Nanobody mutations against a bacterial DUF4248 domain-containing protein

The target is a DUF4248 domain-containing protein from bacteria: MENSLNQNKVWGWGELALMYFPNISQKSATMQLLKWIRVSDELVGQLEKSGWHPGKKYLTPRQKDYIVGHLGEP

The starting nanobody, numbered sequentially along its chain, is: QVQLQESGGGLEQPGGSLRLSCATSGVTFRFPLMGWYRQAPGKQRELVATFILRRNIKYADFVEGRFTISRDNAKNTVYLQMNGLRPEDTAVYYCHALELSPDSFEETDYWGQGTQVTVSS

Computed backbone of the complex, before any changes:
Amino acid sequence: MENSLNQNKVWGWGELALMYFPNISQKSATMQLLKWIRVSDELVGQLEKSGWHPGKKYLTPRQKDYIVGHLGEP
Amino acid sequence: QVQLQESGGGLEQPGGSLRLSCATSGVTFRFPLMGWYRQAPGKQRELVATFILRRNIKYADFVEGRFTISRDNAKNTVYLQMNGLRPEDTAVYYCHALELSPDSFEETDYWGQGTQVTVSS
């Protein structure tokens, strides 16, 4: 199971979205990040299996690592 | 104003090989989908191969392991290596990129002008 053993930080969903899309509102950035995630059935599946759904405000380190692994570093 | 330019098409014999290139202008990493479609006369345009985000690749079933998509991010170029060509691969091949607008529900598909691949029968 993928796990971010080197980082225990709880990531804000909006915090991560603004790292990928920094020149727009947080609302727009979170909508854009979700649209990008939904392009990949694999990433959607990994997030859902790990318990993350749209509307949650925080990501576990593992959930953040799934997103970064598919999209690349912000 | 994204521009996609394909090259590398041509005439081949069955079993032959071609390498297609698609150069993009502008910004690296803007496209959650980027890859190749084809359209034969009288048929609908169909997916050949695409990158999905950074890590994943999808190939159409008819590719049957004969084609390989790759990219060089430093050159903003995507390639399609086509081996084991068959007459039914004859088509115009189009580079495709998907852009998602951050400020609306708009999706923009960018297409190149296409490059002809012809495999003799």

All structures and outcomes here are computed predictions, and none has been tested by experiment.

Step 1. The binder receives p.Leu33Pro in CDR1 and p.Asn56Arg in CDR2, and it ranks far lower than the starting design. Leu33 rests against target Val39 and Asn56 hydrogen-bonds to target Glu42, whereas the variant cannot be placed reliably on the target. Proline may distort the backbone, or arginine may be too long for the site, but their effects cannot be separated. The starting design remains the current lead.

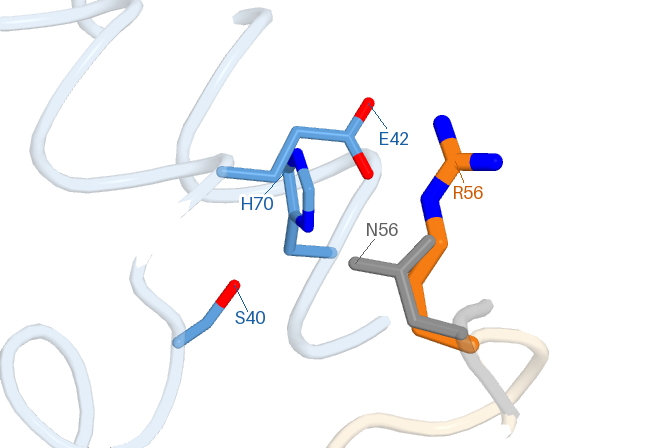
Binder p.Asn56Arg, laid onto the earlier pose, with the old side chain gray, the new one orange, and target Ser40, Glu42 and His70 blue. Throughout, dashed lines are the polar contacts of just the one model drawn; some don't hold up in repeat predictions, and the text doesn't count them.

Step 2. With p.Ser101Pro in CDR3, the modelled interaction gets stronger, and the variant becomes the current lead. Proline keeps the backbone hydrogen bond that serine makes to target Lys35, and its ring may hold the loop in a suitable shape. Binder Leu53 gains contact with target Leu71, and binder Arg55 with target His70 and Gly72. In exchange, binder Ile52, Asn56 and Phe105 lose their respective links to target Val39, Glu42 and Met31.

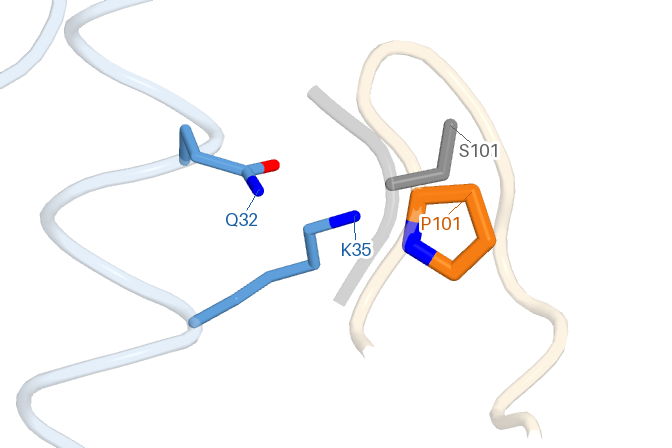
Binder p.Ser101Pro beside target Gln32 and Lys35.

Step 3. The CDR2 mutation p.Arg55Asn ranks higher and is carried forward. Arginine lies against target His70 and Gly72. Asparagine gives up that packing, keeps the main-chain hydrogen bond with His70 and adds a bond to the backbone of target Gly69. A short polar group seems well suited to this end of a target helix. Binder Ile52 also regains target Val39, and binder Arg54 meets target Gly72.

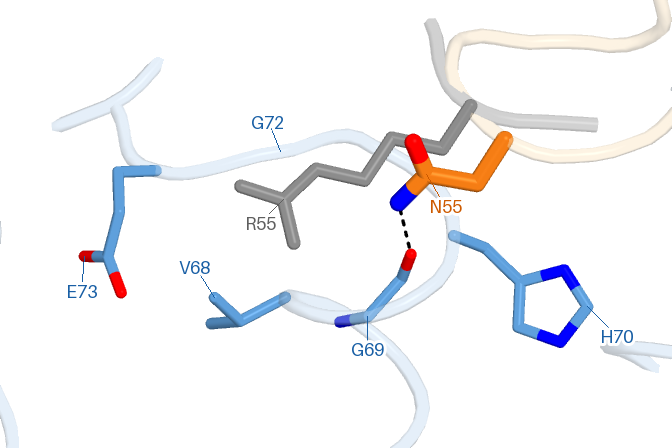
Binder p.Arg55Asn with target Val68, Gly69, His70, Gly72 and Glu73.

Step 4. Combining p.Pro101Asp and p.Ser104Thr in CDR3 makes the modelled interaction much weaker, so neither is kept. In the current lead, both positions form backbone hydrogen bonds to target Lys35. The variant docks differently, with Asp101 only grazing target Val39 and Thr104 making no lasting contact. A change in loop shape is plausible, although this step cannot assign it to either mutation.

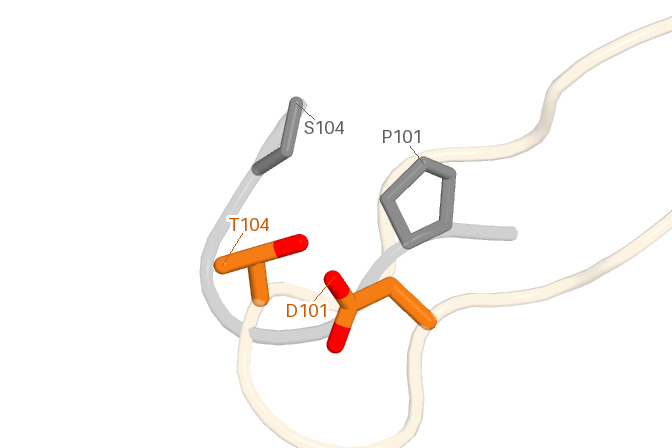
Binder p.Pro101Asp and p.Ser104Thr, with the old binder laid onto the new pose and no target residue drawn.

Step 5. A binder carrying p.Leu98Ile in CDR3 ranks lower, and leucine stays. Leu98 only brushes target Val39, and isoleucine has no consistent contact at all. So small a difference hardly explains the result, though branching nearer the backbone might disturb the base of the loop.

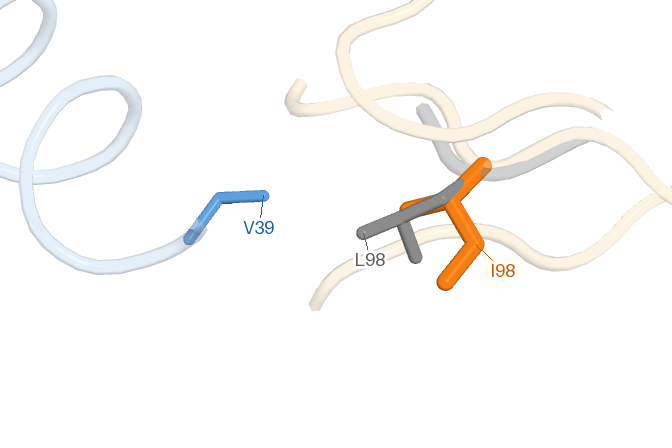
Binder p.Leu98Ile near target Val39.

Step 6. On its own, p.Pro101Asp in CDR3 ranks far lower and is dropped. The backbone hydrogen bond to target Lys35 disappears, aspartate finds no stable partner, and the binder adopts another pose. This mutation is therefore enough to cause a loss like that in step 4. A nearby lysine does not guarantee an acidic residue a salt bridge, and here the loop's shape may matter more.

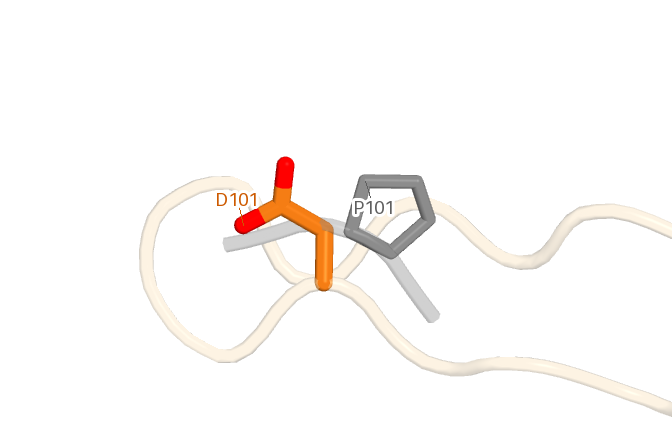
Binder p.Pro101Asp, with the old binder laid onto the new pose and no target residue drawn.

Step 7. When p.Leu53Ile and p.Asn56Ser are made together in CDR2, the modelled interaction gets much weaker, and the current lead stands. Isoleucine touches the same target residues as leucine: Trp36, Val39, Ser40, His70 and Leu71. Serine loses asparagine's hydrogen bonds to target Glu42 and His70, and scarcely reaches the latter. The missing bonds are the most visible explanation, but a poorer fit of isoleucine cannot be excluded.

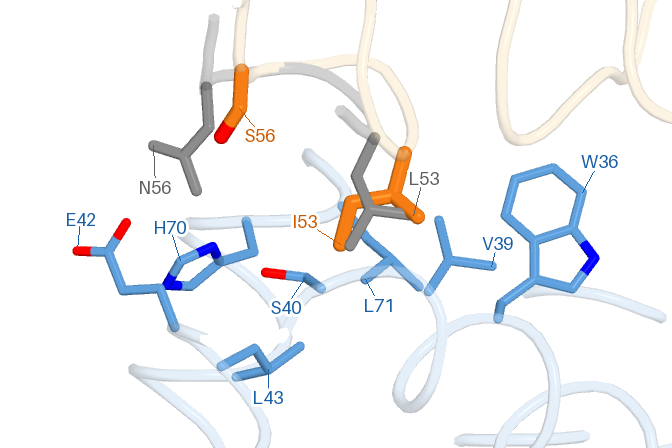
Binder p.Leu53Ile and p.Asn56Ser with target Trp36, Val39, Ser40, Glu42, Leu43, His70 and Leu71.

Step 8. The mutation p.Arg54Ser in CDR2 leaves the ranking essentially unchanged and is not adopted. Serine retains the main-chain hydrogen bond with target His70 and the packing against target Leu71. It trades contact with target Gly72 for a hydrogen bond to the Leu71 backbone. This position appears to work largely through its main chain, with little need for arginine's length or charge.

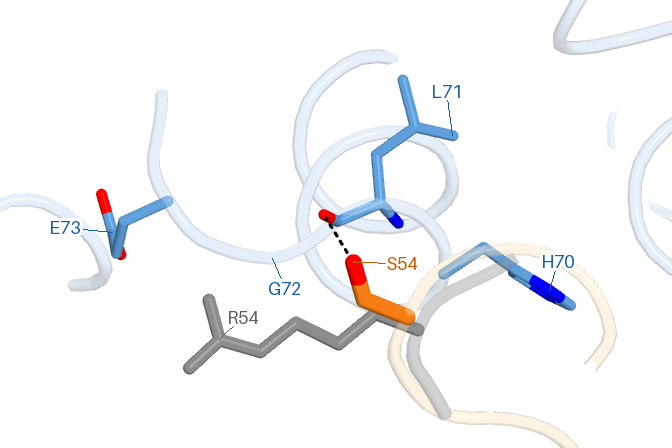
Binder p.Arg54Ser beside target His70, Leu71, Gly72 and Glu73.

Step 9. After p.Leu100Thr in CDR3, the modelled interaction is much weaker, so leucine is retained. Leu100 lies against target Lys35 and Trp36 while its backbone bonds to target Gln32. Threonine keeps the backbone bond and the Lys35 contact, but replaces packing against Trp36 with hydrogen bonds to Gln32 and Trp36. The added bonds apparently do not repay the loss of a larger hydrophobic surface against the tryptophan.

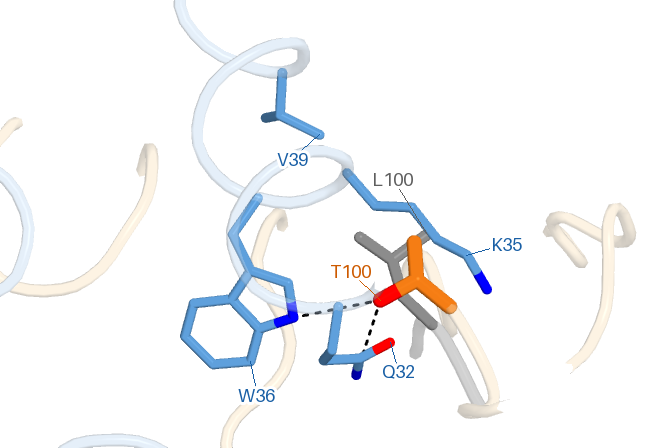
Binder p.Leu100Thr with target Gln32, Lys35, Trp36 and Val39.

Step 10. The pair p.Arg54Ser in CDR2 and p.Pro102Lys in CDR3 ranks far lower and is set aside. Ser54 still holds target His70 and Leu71. Where Pro102 sits against target Gln32, lysine only skims that residue and target Phe21 and Pro22, and binder Pro101 loses its bond to target Lys35. Since p.Arg54Ser alone is neutral, the long, charged lysine is the likely cause.

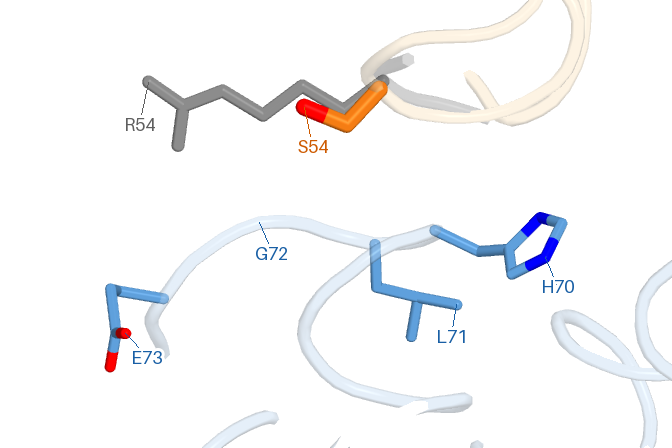
Binder p.Arg54Ser with target His70, Leu71, Gly72 and Glu73.

Step 11. Introducing p.Ser104Leu in CDR3 weakens the modelled interaction, and the current lead is unchanged. Leucine reaches target Met31, but the position's backbone hydrogen bond to target Lys35 is lost, as is the bond from binder Asp103 to target Ser28. The new hydrophobic contact seems to cost more in polar bonds than it returns.

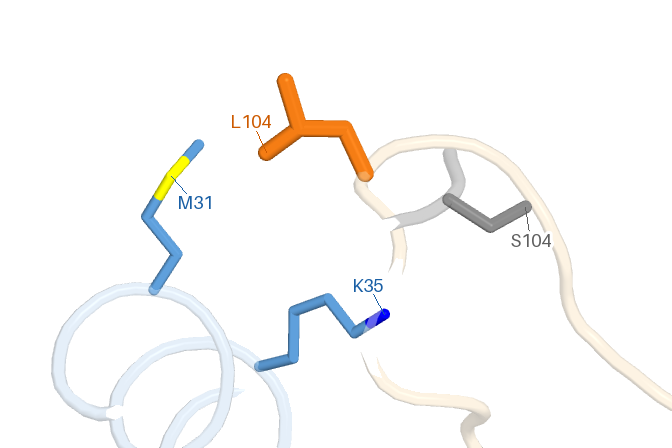
Binder p.Ser104Leu near target Met31 and Lys35.

Step 12. In CDR1, p.Pro32Leu ranks far lower and is discarded. Binder Pro32 nestles against target Trp36 and Val39. With leucine, the binder takes a different pose, in which this position instead makes a backbone hydrogen bond to target Arg38. The larger, more flexible side chain probably cannot reproduce the fit of the compact ring.

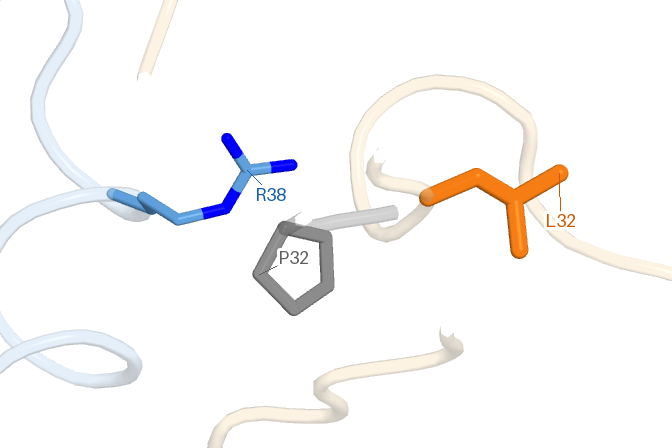
Binder p.Pro32Leu and target Arg38, with the old binder laid onto the new pose.

Step 13. With p.Leu53Phe in CDR2 and p.Asp103Leu in CDR3, the design ranks far lower, and neither mutation is kept. In the current lead, Leu53 fits among target Trp36, Val39, Ser40, His70 and Leu71, and Asp103 bonds to target Ser28. The variant yields no trustworthy pose. Phenylalanine may crowd its site, and a leucine side chain cannot hydrogen-bond, so either change could contribute.

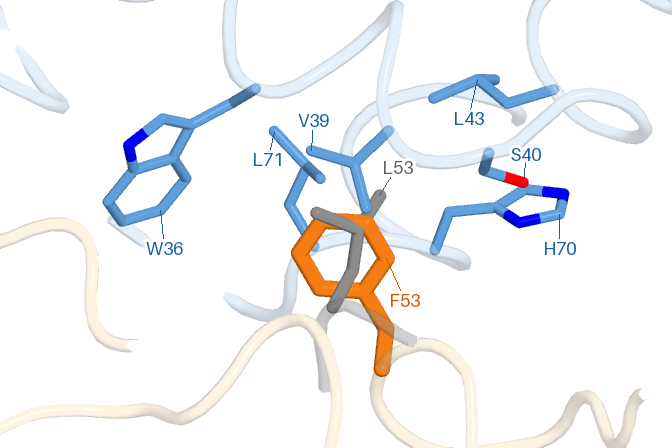
Binder p.Leu53Phe with target Trp36, Val39, Ser40, Leu43, His70 and Leu71.

Step 14. The single CDR3 mutation p.Leu100Tyr ranks far lower, leaving the current lead in place. Leucine bonds through its backbone to target Gln32 and leans on target Lys35 and Trp36, but the placement of the tyrosine variant is too uncertain to compare. The contacts therefore do not explain why this binder tolerates the aromatic ring so poorly.

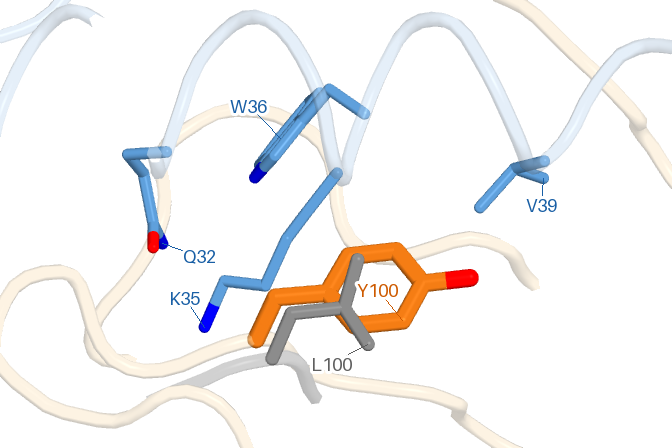
Binder p.Leu100Tyr, laid onto the earlier pose, with target Gln32, Lys35, Trp36 and Val39.

Step 15. Together, p.Arg54Met in CDR2 and p.Pro102Val in CDR3 strengthen the modelled interaction, and both enter the current lead. Methionine preserves the main-chain bond with target His70 and the contact with Leu71, while releasing target Gly72. Valine keeps target Gln32 and adds target Ile24, a natural hydrophobic partner. Elsewhere, binder Arg30 settles against target Tyr20 and Trp36, and binder Asn55 against His70. Broader packing may explain the gain, but neither mutation can be credited alone.

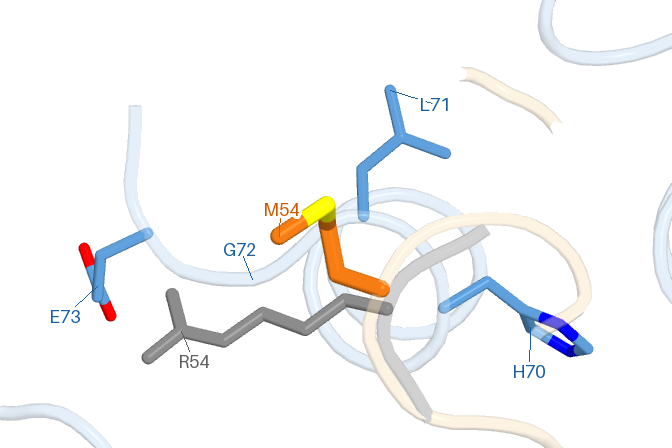
Binder p.Arg54Met beside target His70, Leu71, Gly72 and Glu73.

Step 16. The CDR1 mutation p.Pro32Ala makes the modelled interaction much weaker, so proline stays. Alanine loses target Val39 and retains only a glancing contact with target Trp36. The pose shifts: binder Arg30 leaves target Tyr20 and Trp36 for the backbone of target Pro22, and binder Phe31 meets target Phe21 and Gln32. As both a larger and a smaller residue move the binder, proline's particular shape and rigidity seem to matter.

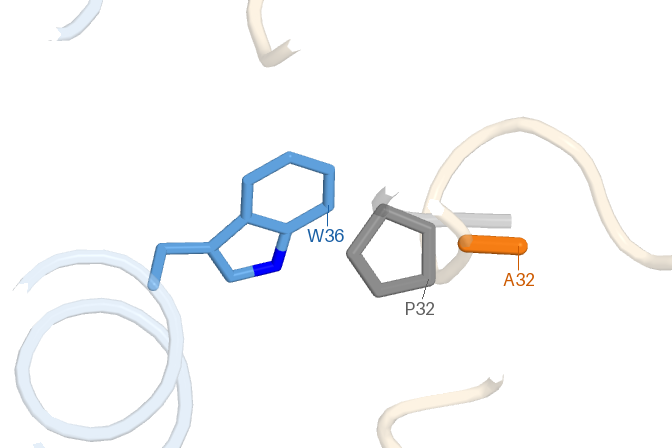
Binder p.Pro32Ala and target Trp36, with the old binder laid onto the new pose.

Step 17. A variant with p.Ile52Pro in CDR2 ranks far lower and is not carried forward. Isoleucine rests on target Ser40, whereas proline makes only faint contact with target Val39. Binder Leu53 also loses Val39, and binder Arg30 loses target Tyr20. Proline may bend the backbone here enough to misplace the neighbouring leucine.

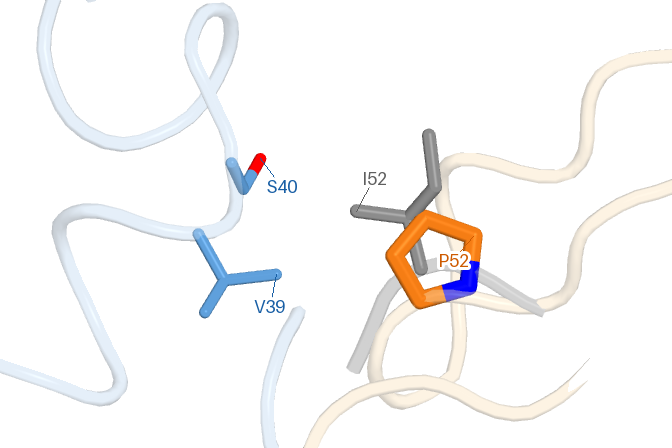
Binder p.Ile52Pro near target Val39 and Ser40.

Step 18. When p.Leu100Tyr is paired with p.Asp109His in CDR3, the design ranks higher and becomes the current lead. Like leucine, tyrosine makes a backbone bond to target Gln32 and lies against target Lys35 and Trp36. Binder position 109 has no persistent target contact before or after. Binder Arg30 gains a bond to the backbone of target Glu73, while binder Asn55 loses target His70 and binder Pro101 loses its bond to Lys35. These contacts do not explain the contrast with step 14, which could reflect His109, the Met54 and Val102 now in the binder, or a combination.

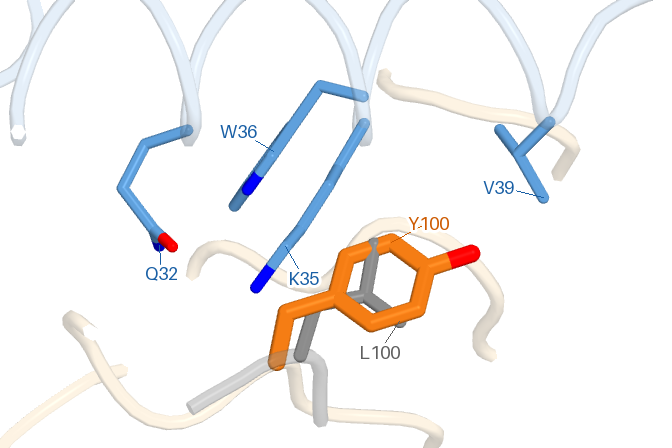
Binder p.Leu100Tyr with target Gln32, Lys35, Trp36 and Val39.

The best design overall is that of step 18, which carries p.Arg54Met, p.Arg55Asn, p.Leu100Tyr, p.Ser101Pro, p.Pro102Val and p.Asp109His. It ranks far higher than the starting nanobody, and its interface is predicted with confidence.

Its sequence is: QVQLQESGGGLEQPGGSLRLSCATSGVTFRFPLMGWYRQAPGKQRELVATFILMNNIKYADFVEGRFTISRDNAKNTVYLQMNGLRPEDTAVYYCHALEYPVDSFEETHYWGQGTQVTVSS

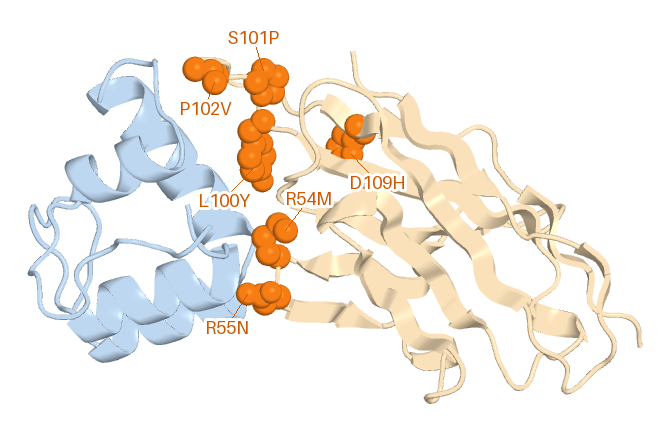
The whole final complex, with the target pale blue, the binder pale orange and the side chains that differ from the start as orange spheres.

Against this target, the predictions favor a binder that covers the helical residues Trp36 and Val39 with closely fitting hydrophobic groups. Binder Pro32, Leu33, Ile52, Leu53 and position 100 provide that cover. Proline is preferred at 32 over both alanine and leucine. Position 100 favors a sizeable side chain that can lie against the tryptophan, either leucine or, in the final sequence context, tyrosine. The case for leucine at 33 and 53 is less direct, because each is changed only alongside another mutation.

Around this core, the predictions favor short polar side chains and well-placed backbone. In CDR2, binder Asn55 bonds to target Gly69 and binder Asn56 to target Glu42 and His70, while position 54 pairs its main chain with His70 and accepts arginine, serine or methionine. In CDR3, the favored arrangement has proline at 101, a compact nonpolar residue at 102 facing target Ile24 and Gln32, and Asp103 and Ser104 bonded to target Ser28 and Lys35, respectively.

The predictions disfavor proline at binder position 52, isoleucine at 98, threonine at 100, aspartate at 101, leucine at 104 and probably lysine at 102. More broadly, they weigh against trading the packing on target Trp36 for hydrogen bonds, or the polar bonds at the rim for an isolated hydrophobic contact.